# Reading a minibinder interface on a cupin domain protein

The target is an (S)-ureidoglycine aminohydrolase cupin domain-containing protein: MSDFITVLRDTCPVPVLDATKWKRIDGDPHTVNLNAYASADGSKLMGTWICTPGKWEVNYERWEFCHFLDGYCIITPEGEQPVHLRAGDVFVIEPGLRGTWEVVETVRKYFVFA

The starting design is an 87-residue minibinder: MSEMEKRAIRIAKRIVRKQEKKLKEYGYRLKFNTMKNVNGKVSVYVFVRDKENKPRSVQEIEVDEKGKPKILRDMIEEFVKEVEEEN

Modelled complex:
Amino acid sequence: MSDFITVLRDTCPVPVLDATKWKRIDGDPHTVNLNAYASADGSKLMGTWICTPGKWEVNYERWEFCHFLDGYCIITPEGEQPVHLRAGDVFVIEPGLRGTWEVVETVRKYFVFA
Amino acid sequence: MSEMEKRAIRIAKRIVRKQEKKLKEYGYRLKFNTMKNVNGKVSVYVFVRDKENKPRSVQEIEVDEKGKPKILRDMIEEFVKEVEEEN
Repeated sequence: MSDFITVLRDTCPVPVLDATKWKRIDGDPHTVNLNAYASADGSKLMGTWICTPGKWEVNYERWEFCHFLDGYCIITPEGEQPVHLRAGDVFVIEPGLRGTWEVVETVRKYFVFA
Repeated sequence: MSEMEKRAIRIAKRIVRKQEKKLKEYGYRLKFNTMKNVNGKVSVYVFVRDKENKPRSVQEIEVDEKGKPKILRDMIEEFVKEVEEEN
């Protein structure tokens, strides 16, 4: 174990279910968080997120980096056109986004909240 | 739903059949969701839900193009033991 290097595949032996606190507004989506990491001061959170189909109401207070590995979702900022995101996409969500996050096909992503 | 996804669900149901029977006796239900992986495999997420429809356990079963399963994140067998010990 390194004092400087954390390998995320080694951080969490047990999946965490339904840790996402967004409001479910359609369908019956469920989440699985894997290989989570939090910095000592809590300023950086990262890991793998899996979500089954459904629709969430979201309000981003933090900055998020996403790397989609599998699946398909549609994120619609309030008052804006929908953004379609698929496996292979890498994107950033700025704090202040209010809107919806619709999971069309079960997604798996790497994420960083900072 | 693709033929690969349908096949993967059938395989996953077979793998968890005994655990599902036991868990149903205690009021739990299993729900199966597929994920089409870009590598050509299908993952089946098997969620165990309680009477309030809250997920209490999960298992991932990855099925390759030939239909060969690989069990990942096998929490359901341990959950069955916990339920049996509590009852």

The site combines target strands, carrying V32, I50, D70 and R108, with loops that contribute P15, L17, D28, H30, T52 and T106. The binder meets this mixture of nonpolar and polar groups mainly with its own strands and loops.

Each mutant is compared with the template, meaning the best design so far, and every substitution is in the binder. All structures and effects described here are computed predictions, untested by experiment.

## 1. T34Y and R49Y

Binder T34 hydrogen-bonds through the backbone to target T106, while binder R49 forms a salt bridge with target D28 and a hydrogen bond with target H30. What happens when both become tyrosine?

The modelled interaction gets weaker, and no reliable binding arrangement emerges. Losing the arginine's charge is a plausible cause, though either substitution could be responsible.

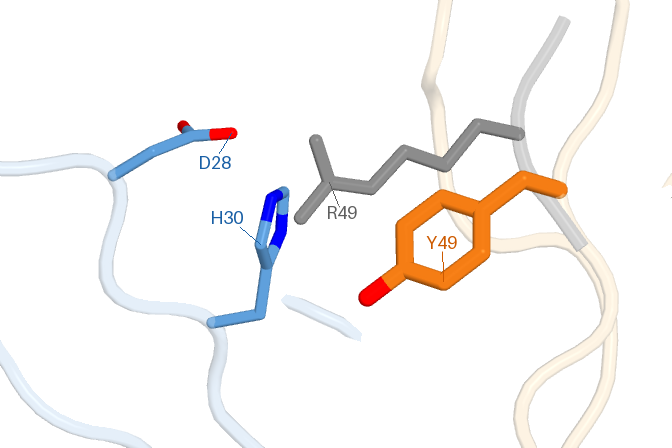
R49Y beside target D28 and H30, with the old side chain in gray, the new one in orange and target residues in blue. These views use one predicted model apiece and draw its polar contacts as dashes; the text goes by what most predictions agree on, which may be fewer bonds.

## 2. P55A and V58A

Binder P55 rests against target L17, D18 and H30, and binder V58 against target P15, L17 and V32. Can alanine serve at both positions?

The pair is predicted to be damaging, leaving the binder's placement uncertain. The smaller side chains probably cover this patch less fully, but their effects cannot be separated.

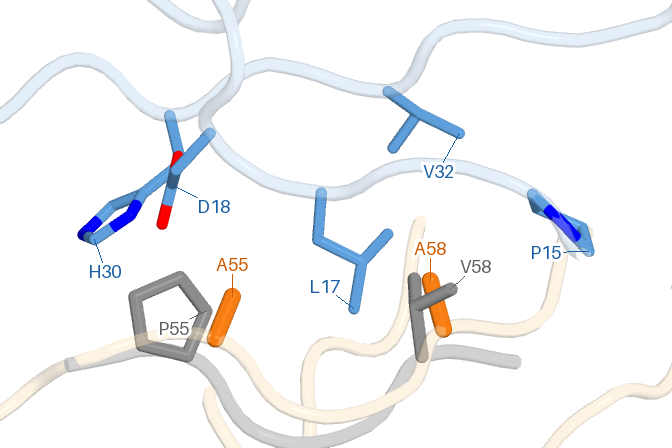
P55A and V58A with target P15, L17, D18, H30 and V32.

## 3. N33Q

N33, in the binder's first strand, lies against target T52. Does lengthening it to glutamine matter?

The substitution is predicted to be tolerated, and the template stays unchanged. Q33 reaches target P53 as well as T52, and binder F47 picks up target L17, yet the extra contact brings no clear benefit.

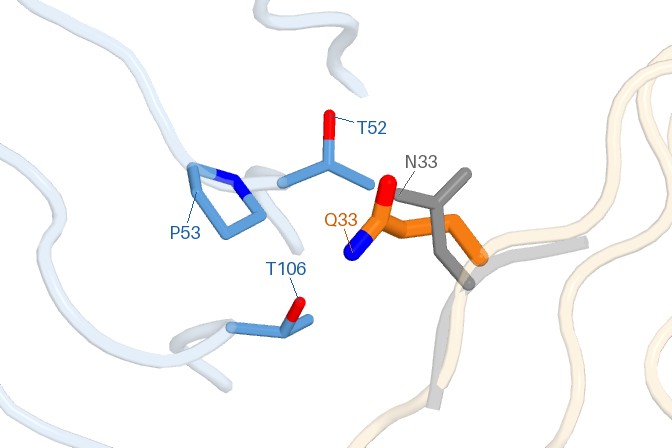
N33Q with target T52, P53 and T106.

## 4. F47W

F47, in the binder's second strand, sits against target H30, V32 and T52. How does the larger tryptophan fare there?

It is expected to hurt, and the mutant has no dependable docked structure. The double ring may be too bulky for a space that suits phenylalanine.

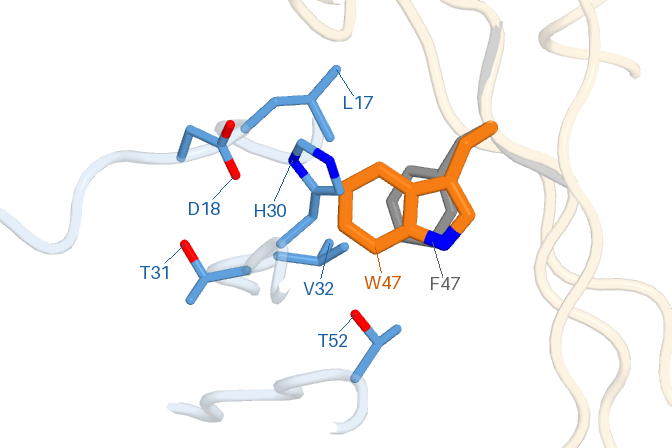
F47W, overlaid on the template's pose, with target L17, D18, H30, T31, V32 and T52.

## 5. F47H

What if binder F47 instead becomes histidine, offering a smaller, polar ring to target H30, V32 and T52?

The modelled interaction gets much weaker, with no well-defined complex. Taken with tryptophan, this suggests that the site favors both the size and the nonpolar face of phenylalanine.

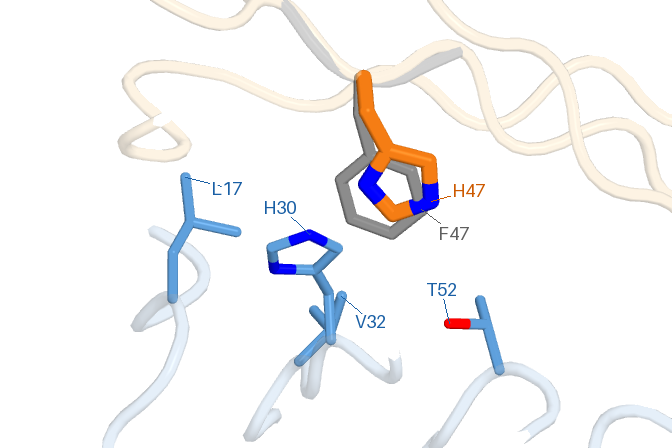
F47H, overlaid on the template's pose, with target L17, H30, V32 and T52.

## 6. N37H and F47Y

N37, in the binder's first strand, only grazes target D70. What follows if it becomes histidine while binder F47, against target H30, V32 and T52, becomes tyrosine?

This mutant is predicted to be severely damaging and cannot be placed reliably. A poorly accommodated hydroxyl would fit the other results at position 47, but N37H may share the blame.

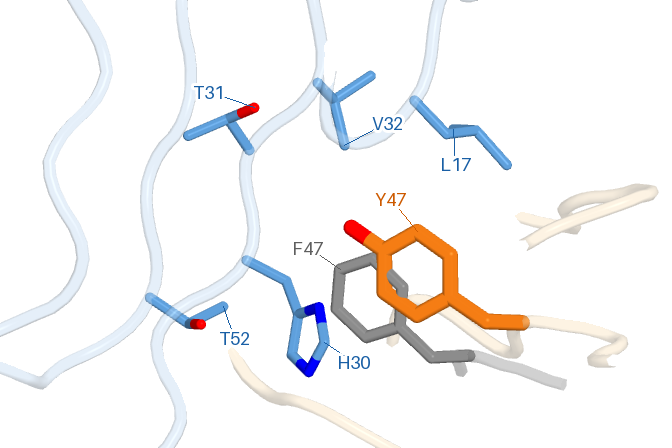
F47Y with target L17, H30, T31, V32 and T52.

## 7. R56K

R56, in the binder's third strand, makes glancing contact with target L17. Does exchanging it for lysine change anything?

The modelled interaction stays about the same, so the template keeps arginine. Lysine brushes L17 just as lightly, suggesting that arginine's particular head group contributes little here.

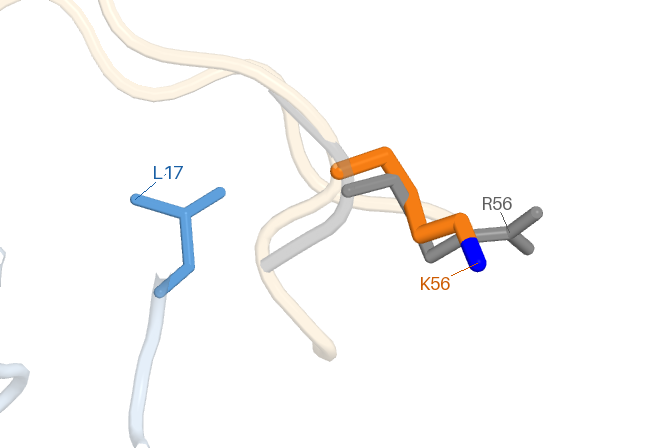
R56K with target L17.

## 8. V38S and P55G

Binder V38 makes a backbone hydrogen bond to target D70, and binder P55 contacts target L17, D18 and H30. How do serine and glycine do at these loop positions?

Together they are expected to hurt badly, and the binding geometry becomes uncertain. Lost nonpolar surface and looser loops could both contribute. As in mutant 2, proline is not replaced alone, so its share is unknown.

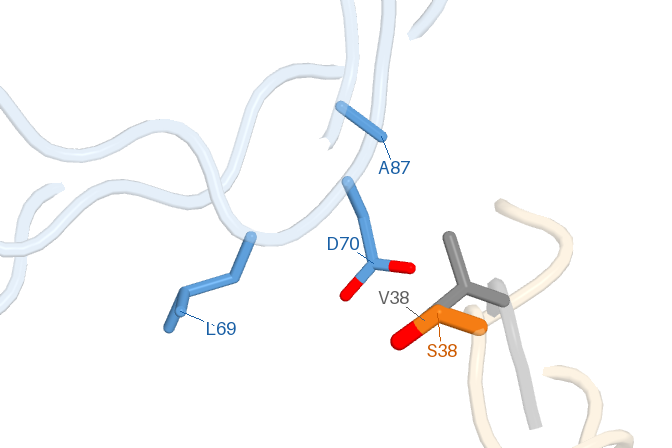
V38S with target L69, D70 and A87.

## 9. N37L

Binder N37 sits just within reach of target D70. What does leucine, similar in size but nonpolar, do there?

It is predicted to be advantageous, and N37L enters the template. L37 only skims target D70 and R108. Elsewhere, binder K31 gains a hydrogen bond to the backbone of target D28 and contact with target H30, while binder R49 loses its hold on H30. These shifts offer no clear explanation, though leucine may suit a strand better than asparagine does.

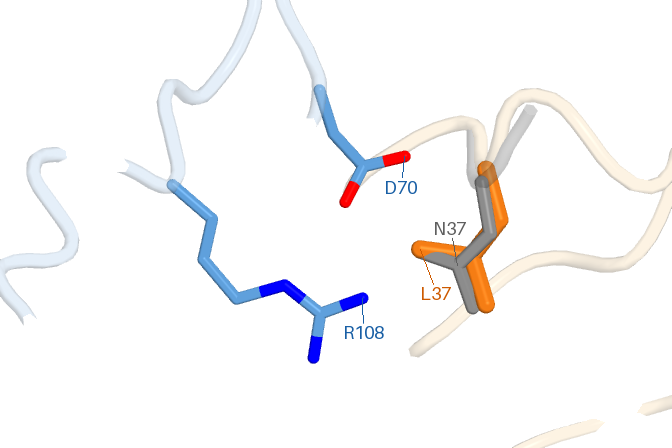
N37L with target D70 and R108.

## 10. N53G and R56V

In this template, binder loop residue N53 lightly touches target D28 and H30, and binder R56 grazes target L17. What comes of shortening them to glycine and valine?

The modelled interaction gets stronger, and both substitutions are carried forward. G53 and V56 remain marginal at target H30 and L17 respectively, while binder L37 settles against target D70. Glycine may ease the turn and valine may steady the strand, but neither is tested alone.

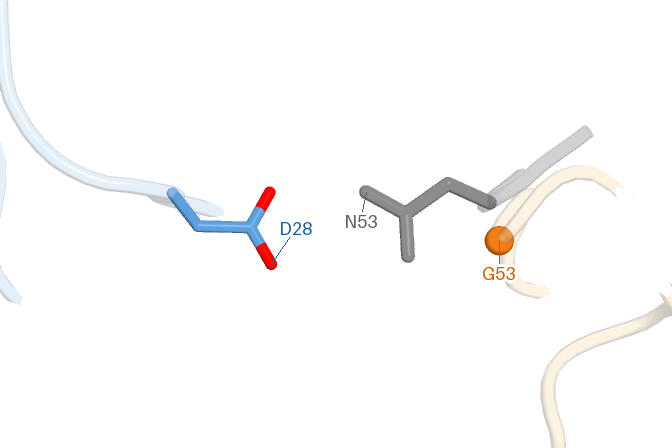
N53G with target D28.

## 11. K31E

K31, in the binder's first strand, forms a salt bridge with target D28, hydrogen-bonds to its backbone and leans on target H30. What does reversing the charge do?

It is predicted to be highly damaging, with no trustworthy arrangement of the complex. Glutamate probably turns attraction to D28 into repulsion.

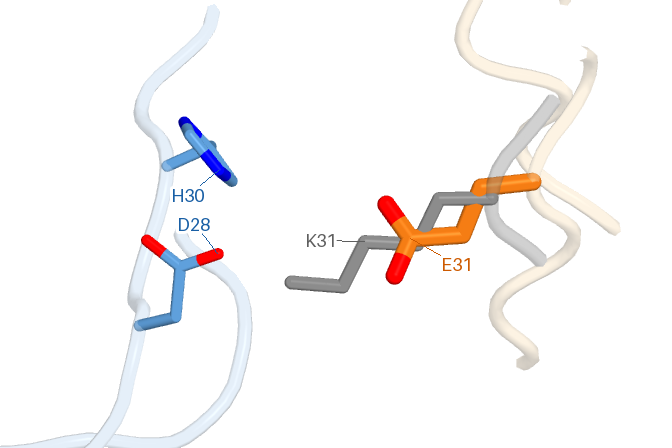
K31E with target D28 and H30.

## 12. E60I

E60, in the binder's third strand, forms a salt bridge with target R108. How does isoleucine compare?

The substitution is expected to help and joins the template. I60 has no persistent contact with the target, so the contacts do not explain the gain. Its branched side chain may stabilize the strand.

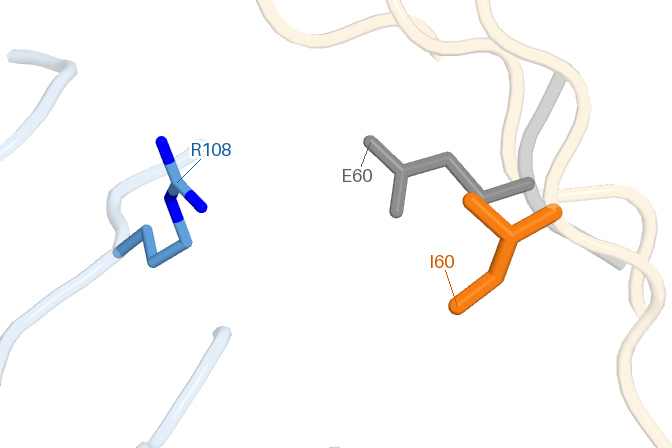
E60I with target R108.

## 13. Y45L

Y45, in the binder's second strand, lies against target I50. Can leucine take its place?

The modelled interaction gets weaker, and the template is retained. L45 still meets I50, and binder M35, F47 and V58 gain target I50, L17 and V32 respectively. However, binder K31 loses target H30 and its hydrogen bond to the D28 backbone, and M35 loses target D70. The smaller side chain may let the binder shift unfavorably.

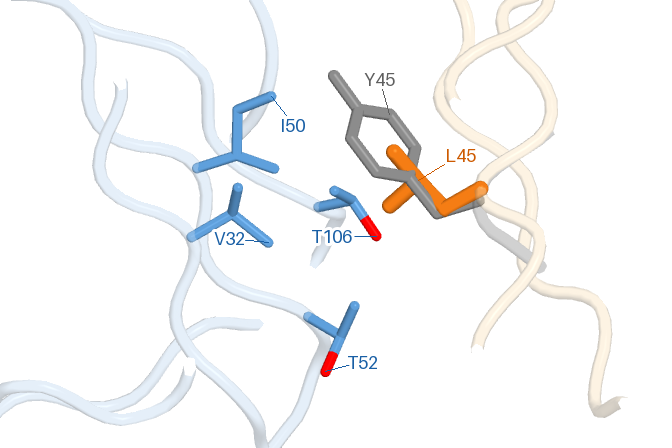
Y45L with target V32, I50, T52 and T106.

## 14. Y45L and R73Y

Binder Y45 touches target I50, while R73, in the binder's fourth strand, touches target C12. What happens when Y45L is paired with R73Y?

The pair is predicted to be advantageous, and both enter the template. L45 keeps target I50, and Y73 lies against target P15 and L34. Binder R49 regains target H30 as binder K31 loses it, and binder M35 trades target D70 for I50.

Because Y45L alone is expected to hurt, the gain points to R73Y, whose ring probably suits the nonpolar patch. Whether it needs L45 is untested.

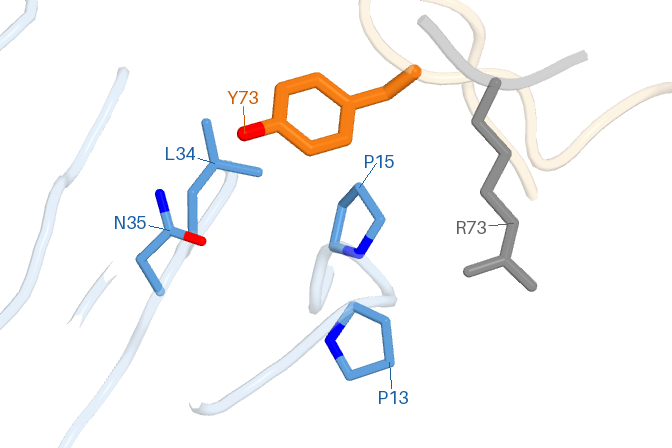
R73Y, with the previous binder overlaid on the new pose, beside target P13, P15, L34 and N35.

## 15. R49P and M75H

R49, in the binder's second strand, engages target D28 and H30, and M75, in its second helix, covers target V14 and P15. What do proline and histidine bring?

The modelled interaction gets far weaker, with no credible placement. Proline removes the charge and may distort the strand, while histidine may suit nonpolar neighbors poorly. Either could dominate.

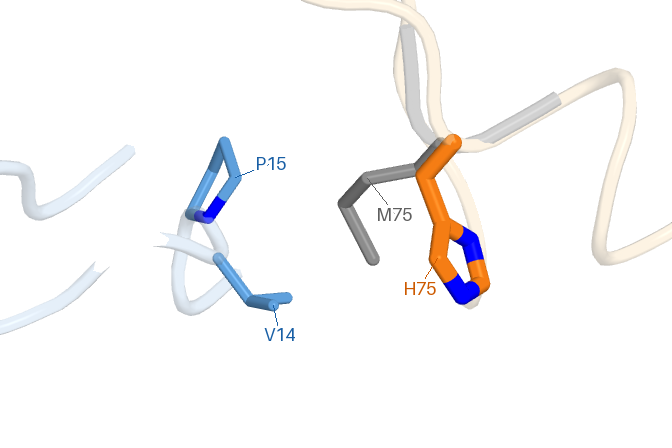
M75H, overlaid on the template's pose, with target V14 and P15.

## 16. L37K

Binder L37 rests against the acidic target D70. Does a positively charged lysine make a difference?

It is predicted to be tolerated, with no clear gain, so leucine stays. K37 keeps the D70 contact but comes close to the positive target R108, which may offset any attraction.

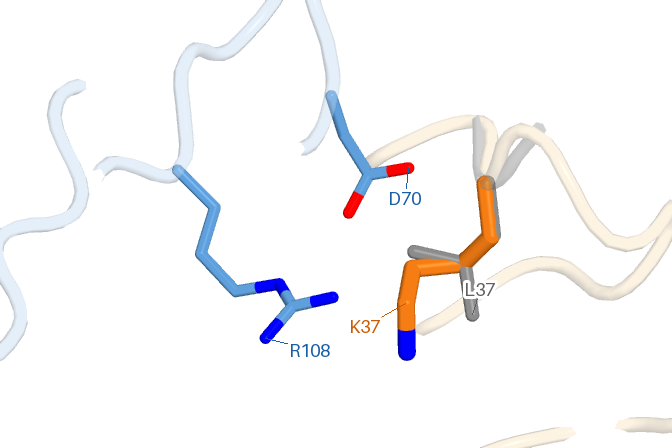
L37K with target D70 and R108.

## What this target wants from a binder

The best design is mutant 14, carrying N37L, Y45L, N53G, R56V, E60I and R73Y. It is predicted to be far better than the start, with a confidently modelled interface.

Its sequence is: MSEMEKRAIRIAKRIVRKQEKKLKEYGYRLKFNTMKLVNGKVSVLVFVRDKEGKPVSVQIIEVDEKGKPKILYDMIEEFVKEVEEEN

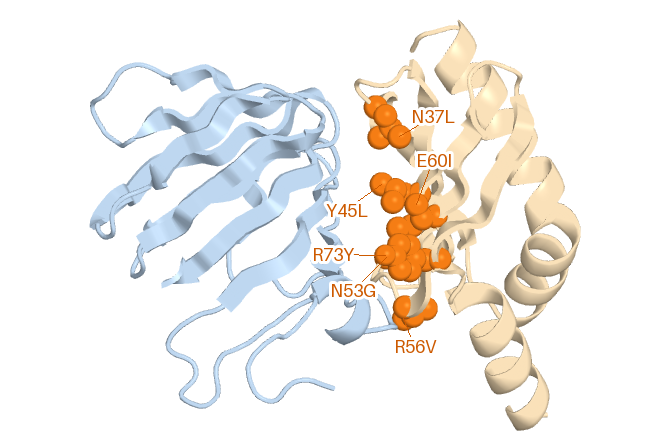
The final complex, with the target in pale blue, the binder in pale orange and side chains that differ from the start as orange spheres.

The predictions favor positive side chains at binder positions 31 and 49, facing target D28, and phenylalanine at 47 against target H30, V32 and T52. They also favor nonpolar or aromatic cover over target V14, P15, L17 and L34, supplied by binder P55, V58, Y73 and M75. Support for R49, P55, V58 and M75 comes only from their contacts and paired substitutions.

Binder M35 and L45 cover target I50, although leucine at 45 is no gain by itself. Backbone hydrogen bonds link binder T34 and V38 to target T106 and D70, and binder K36 pairs with target E105. At the margins, the predictions favor residues that may support the binder's own fold: leucine or lysine at 37, glycine at 53 together with valine at 56, and isoleucine at 60.

They argue against a negative charge at binder position 31, a larger or more polar ring at 47, and the paired substitutions that remove R49 or P55.